The target is a response regulator from Sphingomonadaceae.

Target sequence: MIIEDSATVRAVIEQIVEQEPHASVVGVAESAESARVLLDTTKPNIITLDLHMPGIGGMAFLSELHGMRRAPVVVVSSATTAGSTDAEEVVKRGAADWFDKHRIIAEAKQFRALLRRTIDKREKALLKGAYI

Starting binder sequence: SPGMTAEEQVRDALRQFIKAVRDLTALLLSAPAFQVGKVKLSEEGRREVRRQLREQLSLFFILLGRLYRSFRRQVERAIRNA

Computed backbone of the complex, before any changes:
């Protein structure tokens, strides 16, 4: 599931995911309100979240998604860079990982690998009963 | 808005497409390969920059095609419903 208000960033993420043989985009939300509706009607294995959406603060919505425990959340934002305060804060708020959206074209392979590792880690945790 | 004319829908679709192309261009220009031109490069570094530029430009045109097809479908729908 992609939570992003930019048509360009959505198109980039969709293209990268569709290059994966067994992956598909099951939902696209342009706001927190539409994301909540889609979470009830789709069963995503992973969520990508942009912190810079209109309306609700992205950090607050990240905490909400983490509390739902529906799927791991990867933050894709211009505010998240290695060693940044925002990168540390998103992990503290329960993000599974983060990726700098300025690098998403140049590092598309690394982004796909990140999404795959995040899904695999979640699946292994569920099989071991780590979420009781 | 309820009752948007086909002309208004086409104008809106064109504005969205132009914005999306500008956003895609900005995203490409912020990529590390376009930032490397500010430093001296080794032969190995130059080869890596050329490889990254080729890959990024290929992906750019693929994404431009996707945005164009979305725009074209919106225009065709607006005309069909007019």
């Amino acid at each position: 599931m992609i939570i992003e208000d930019s048509a360009t960033v959505r198109a980039v993420i969709e293209q990268i995911v569709e290059q994966e043989p067994h992956a598909s985009v099951v939902g696209v939300a342009e706001s927190a309100e539409s994301a909540r509706v889609l979470l009830d009607t789709t069963k995503p294995n992973i969520i990508t979240l942009d912190l810079h959406m209109p309306g609700i603060g992205g950090m607050a919505f990240l905490s909400e998604l983490h509390g739902m425990r529906r799927a791991p959340v990867v933050v894709v934002s211009s505010a998240t860079t290695a060693g940044s305060t925002d990168a540390e804060e998103v992990v503290k708020r329960g993000a599974a990982d983060w990726f700098d959206k300025h690098r998403i074209i140049a590092e598309a392979k690394q982004f796909r690998a990140l999404l795959r590792r995040t899904i695999d880690k979640r699946e292994k945790a569920l099989l071991k009963g780590a979420y009781i | 808005s309820p009752g948007m004319t086909a002309e208004e829908q086409v104008r809106d679709a064109l504005r969205q497409f132009i914005k999306a192309v500008r956003d895609l261009t900005a995203l490409l220009l912020s990529a590390p390969a376009f930032q490397v031109g500010k430093v001296k490069l080794s032969e190995e570094g130059r080869r890596e920059v050329r490889r990254q530029l080729r890959e990024q430009l290929s992906l750019f045109f693929i994404l431009l095609g996707r945005l164009y097809r979305s725009f074209r479908r919106q225009v065709e729908r607006a005309i069909r419903n007019a």

Every structure and binding outcome here is a computational prediction, and none comes from an experiment.

## Trial 1: L63R

L63, on the binder's second helix, rests against the target's helical residues A11, V12 and Q15. With L63R, predicted affinity decreases, and the starting design remains the baseline. The model cannot place this variant reliably, probably because a long, charged side chain suits the largely nonpolar patch poorly.

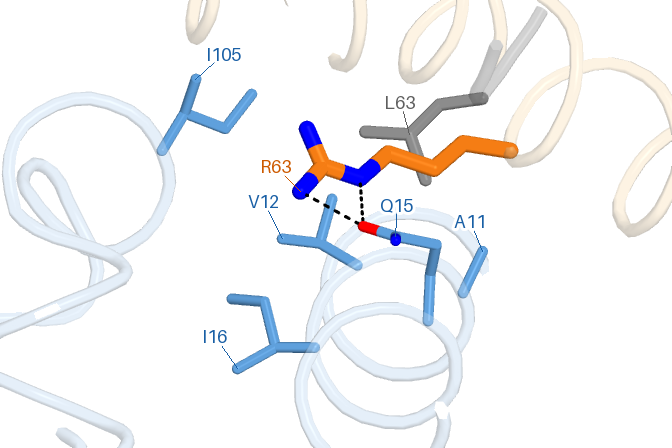
L63R near the target's A11, V12 and Q15, with the old side chain gray, the new one orange and target residues blue. Throughout, dashed lines are the polar contacts of just the one model drawn; the text goes by what most predictions agree on, which may be fewer bonds.

## Trial 2: A20T, L27E, R66L

On the first helix, A20 makes a backbone hydrogen bond to target T8, and L27 touches target H102 and I105. On the second, R66 contacts target A11, hydrogen-bonds to Q15 and forms a salt bridge with E18. The triple mutant is predicted to bind worse and is set aside. Its binding mode is uncertain. A carboxylate beside I105 could be costly, as could losing the arginine's polar bonds.

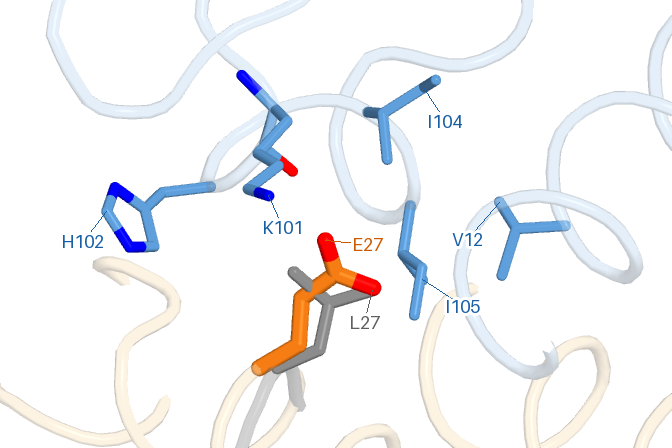
L27E, overlaid on the baseline pose, near target H102 and I105.

## Trial 3: A31L

A31, on the first helix, only grazes target loop residue A106. A31L is predicted to boost binding and becomes the baseline. Leucine reaches both I105 and A106, plausibly burying more nonpolar surface, although binder L27 loses contact with target H102.

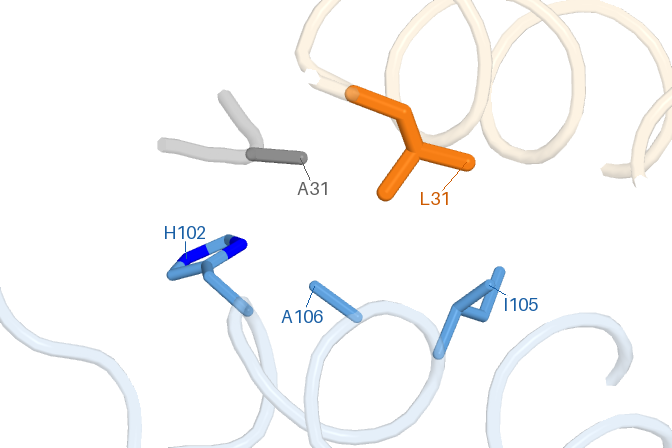
A31L beside target H102, I105 and A106.

## Trial 4: L67K

The second helix's L67 lies against target A7. Predicted affinity falls sharply with L67K, so leucine stays. No dependable pose emerges. An alanine offers nothing to compensate a charged amine for lost water, which may explain the penalty.

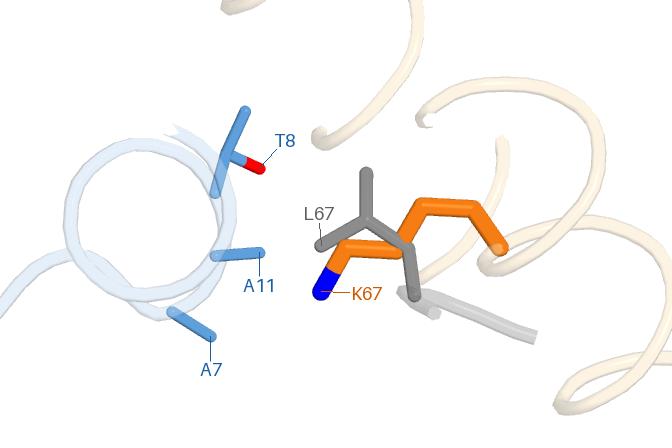
L67K near target A7, T8 and A11.

## Trial 5: A20T, L27W, L59T

Binder A20 hydrogen-bonds through the backbone to target T8, while L27 and L59 meet target I105 from different helices. Together, the mutations are predicted to diminish binding greatly and are dropped. The complex is unresolved. Tryptophan may crowd I105 while threonine covers it too little, but no single mutation can be blamed.

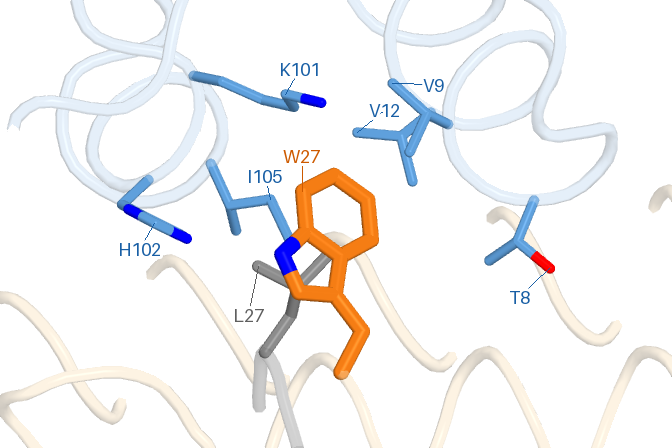
L27W near target V12, H102 and I105.

## Trial 6: F34S

F34, on the first helix, makes no lasting contact with the target. F34S leaves predicted affinity essentially unchanged and is not adopted. Serine also stays clear of the target, which fits the neutral result, though binder L67 picks up target A11.

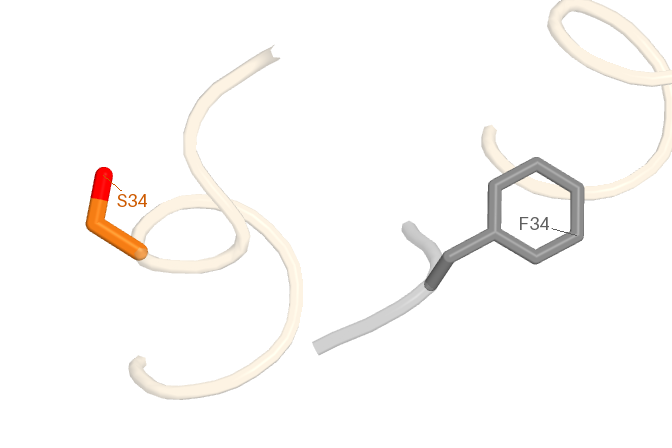
F34S, with the old binder overlaid on the new pose and no target residue close enough to draw.

## Trial 7: L31A, I62K, L63A

Binder L31 covers target I105 and A106, I62 touches Q15, and L63 touches A11, V12 and Q15. Predicted affinity rises, and all three mutations enter the baseline.

A31 keeps A106, K62 keeps Q15, and A63 keeps A11 and V12. Elsewhere, binder L27 regains target H102, S30 hydrogen-bonds to that residue's backbone, and E55 forms a salt bridge with target K109. Smaller side chains may let the helices settle differently, enough to offset giving up the previously helpful L31.

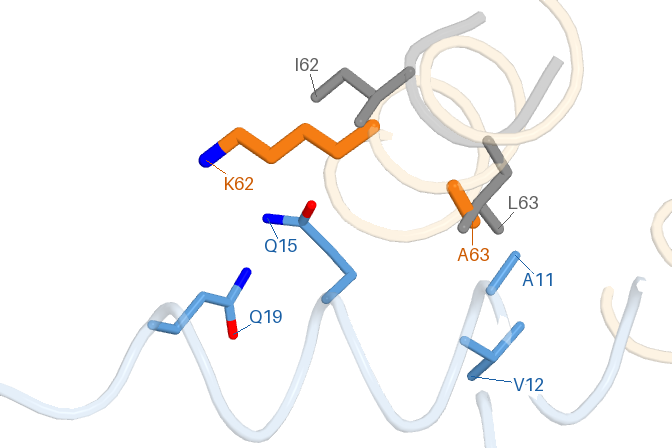
L63A and I62K facing target A11, V12 and Q15.

## Trial 8: D23E, L27K, Q56E, A63G

Binder D23 contacts target T8, L27 nestles among H102, I104 and I105, Q56 touches I105, and A63 meets A11 and V12. This variant is predicted to bind far worse, so the baseline holds. It has no trustworthy pose. Possible causes include two new charges around I105 and a glycine that removes packing and weakens the helix.

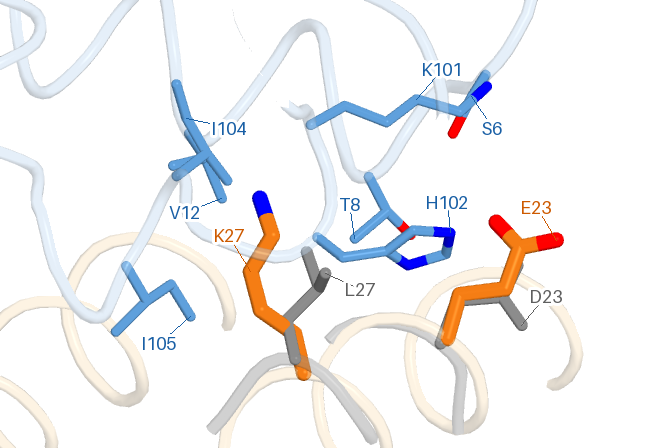
L27K and D23E, overlaid on the baseline pose, near target T8, H102 and I105.

## Trial 9: P32I

P32, within the first helix, leans on target R103. Predicted affinity increases with P32I, which is carried forward. Isoleucine has no persistent target contact, so the gain appears indirect: removing proline may relax the helix. Binder A31 gains target I105 and L59 gains V12, while L28 leaves I105 and S30 loses its hydrogen bond to H102.

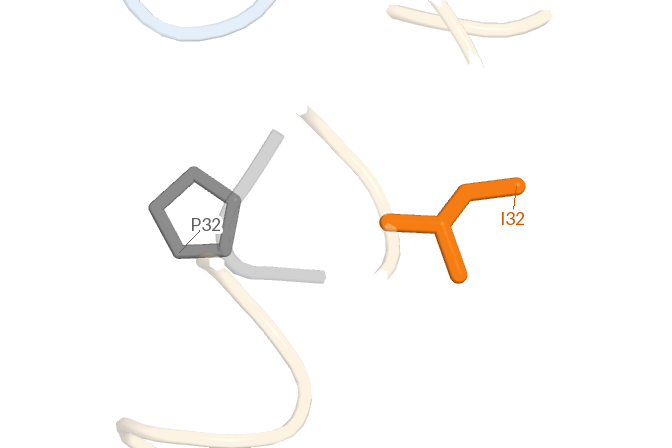
P32I, with the old binder overlaid on the new pose and no target residue near enough to show.

## Trial 10: Q35N

The first helix's Q35 just brushes target A106. Shortening it with Q35N makes no appreciable difference to predicted affinity, and the baseline is unchanged. Asparagine loses that contact, which presumably contributed little.

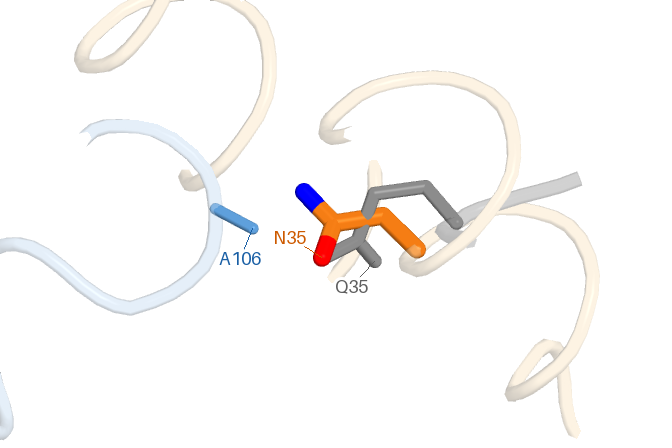
Q35N near target A106.

## Trial 11: L24S, E55K, K62R

Binder L24 sits against target T8, E55 pairs with K109, and K62 touches Q15. Predicted affinity decreases steeply, and none of the mutations is kept. The model finds no reliable arrangement. Serine gives up nonpolar bulk, and lysine at 55 could turn attraction to K109 into repulsion.

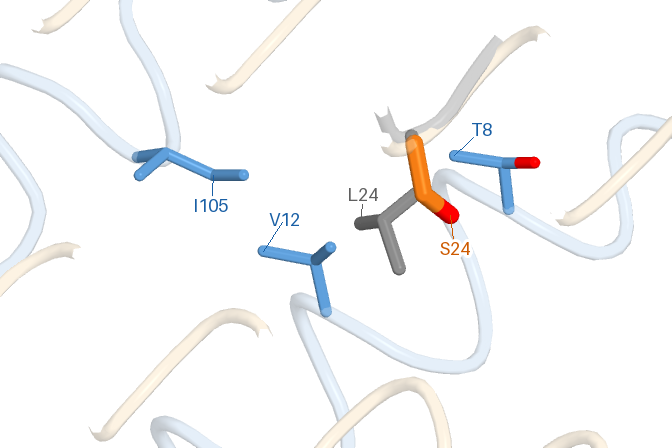
L24S near target T8, V12 and I105.

## Trial 12: K62I

Binder K62 lies along target Q15. Restoring the original isoleucine with K62I is predicted to diminish binding, so lysine stays. Isoleucine still touches Q15, but binder R66 no longer packs against that residue. A flexible, polar-tipped chain may suit this spot better, suggesting that I62K contributed in trial 7.

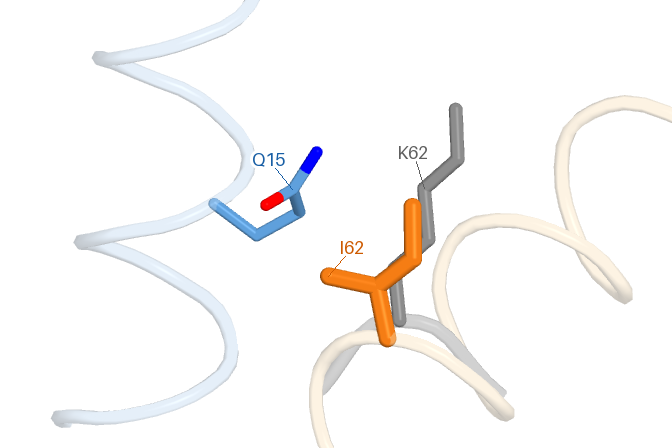
K62I beside target Q15.

## Trial 13: L67T

Binder L67 now spans target A7 and A11. L67T is predicted to bind much worse and is discarded. Threonine loses A7 and scarcely reaches A11. Taken with L67K, this suggests the position needs both length and nonpolar character.

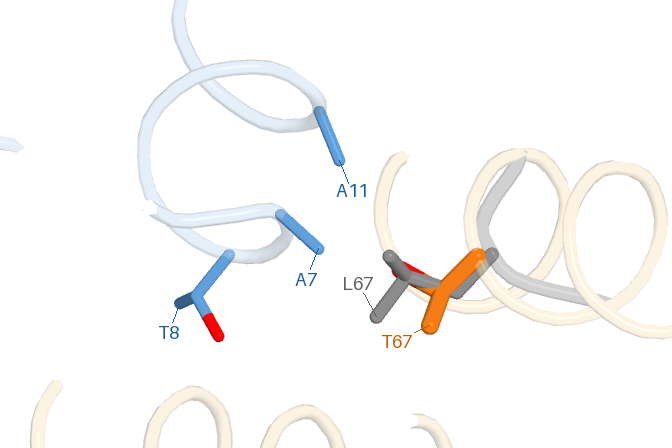
L67T near target A7, T8 and A11.

## Trial 14: S30E, F34S, Q35N, R66Q

Binder S30 and Q35 lightly touch target H102 and A106, respectively, and F34 has no stable partner. R66 contacts target A11, E14 and Q15, with salt bridges to E14 and E18 and a hydrogen bond to Q15. The combination is predicted to boost binding and becomes the baseline.

E30 forms a salt bridge with target R103, S34 hydrogen-bonds to the same arginine, and N35 makes no lasting contact. Q66 gives up the salt bridges but hydrogen-bonds to target E14 and Q15 and packs against A11 and E14. F34S and Q35N were each neutral on earlier baselines, which points toward S30E, R66Q or cooperation around R103.

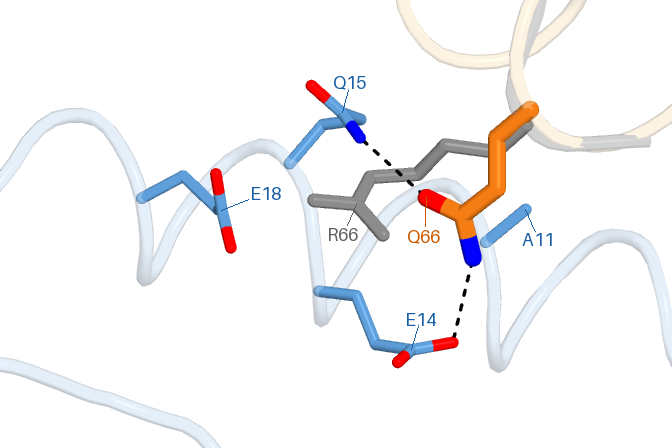
R66Q among target A11, E14, Q15 and E18.

## Trial 15: A31P, L59E, K62E, A63S

Binder A31 touches target I105 and A106, L59 bridges V12, Q15, I16 and I105, K62 meets Q15, and A63 faces A11 and V12. Predicted affinity falls a long way, and the set is rejected. No convincing complex is found. Glutamate at 59 would bury a charge among nonpolar residues, and proline could distort the first helix.

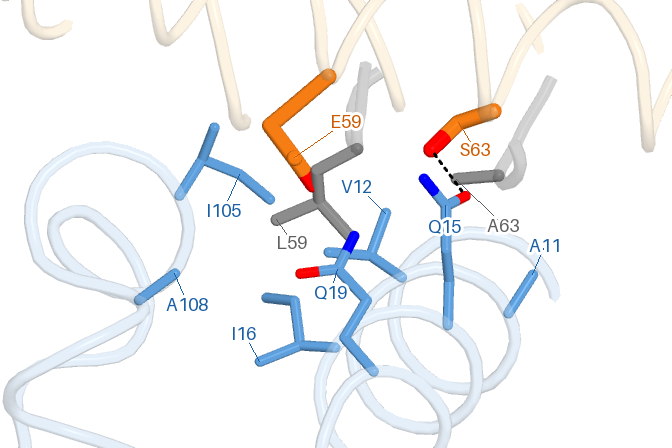
L59E and A63S near target A11, V12, I16 and I105.

## Trial 16: L27V

Binder L27 contacts the target loop at H102, I104 and I105. With L27V, predicted affinity decreases, so leucine is retained. Valine holds on to I105 alone, apparently too short to fill the space along the loop.

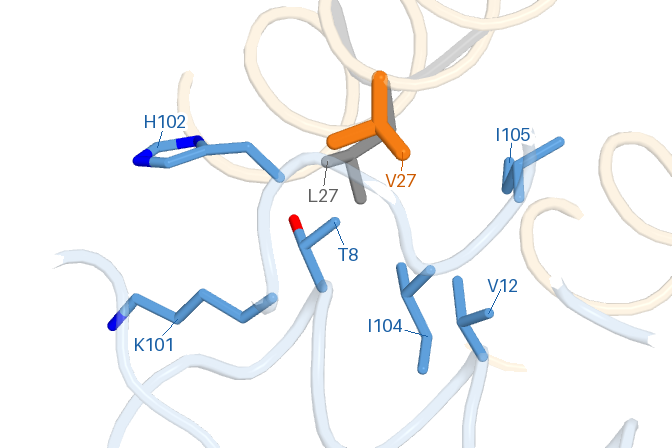
L27V beside target H102, I104 and I105.

## Trial 17: A31L, L59V, A63R

Binder A31 meets target I105 and A106, L59 contacts V12, Q15, I16 and I105, and A63 sits against A11 and V12. The variant is predicted to bind far worse and is not kept. Its placement is uncertain. A31L helped on the starting design, so suspicion falls more on arginine at 63, unfavorable in trial 1, and on valine's shorter reach at 59.

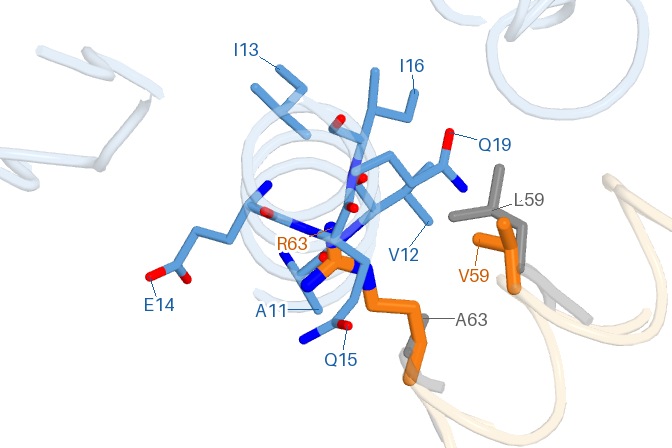
L59V and A63R, overlaid on the baseline pose, near target A11, V12, Q15 and I16.

## What this target wants

The best design comes from trial 14 and carries S30E, P32I, F34S, Q35N, I62K, L63A and R66Q. It is predicted to bind far better than the starting design, with a confidently modelled interface.

Final binder sequence: SPGMTAEEQVRDALRQFIKAVRDLTALLLEAIASNVGKVKLSEEGRREVRRQLREQLSLFFKALGQLYRSFRRQVERAIRNA

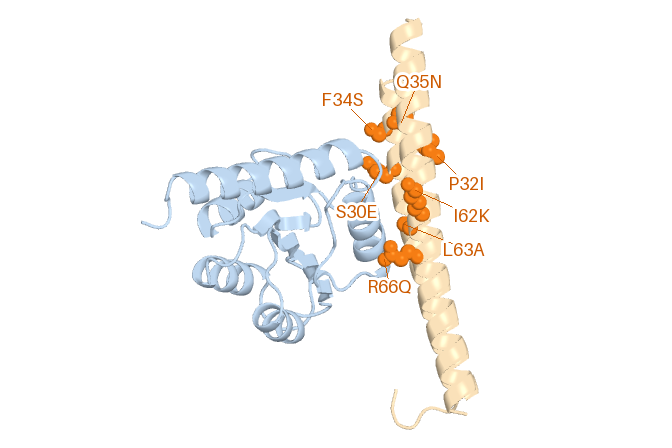
The final complex, with the target pale blue, the binder pale orange and side chains that differ from the start as orange spheres.

The predictions favor a nonpolar center built on binder leucines: L27 against the target's H102–I105 loop, L59 between V12, I16 and I105, and L67 over A7 and A11. Single mutations support 27 and 67, whereas 59 changed only in combinations. Binder A20, D23 and L24 surround target T8, and Q56 hydrogen-bonds to the backbone of target A106. Alanine suits binder position 63, while 31 accepts alanine or leucine depending on its context.

Around that center, the predictions favor polar side chains: lysine at 62 beside target Q15 and, as part of a combined change, E30 and S34 at target R103 and Q66 at target E14 and Q15. They disfavor charge at binder positions 27, 59, 63 and 67, shortening the central leucines, and proline within the first helix.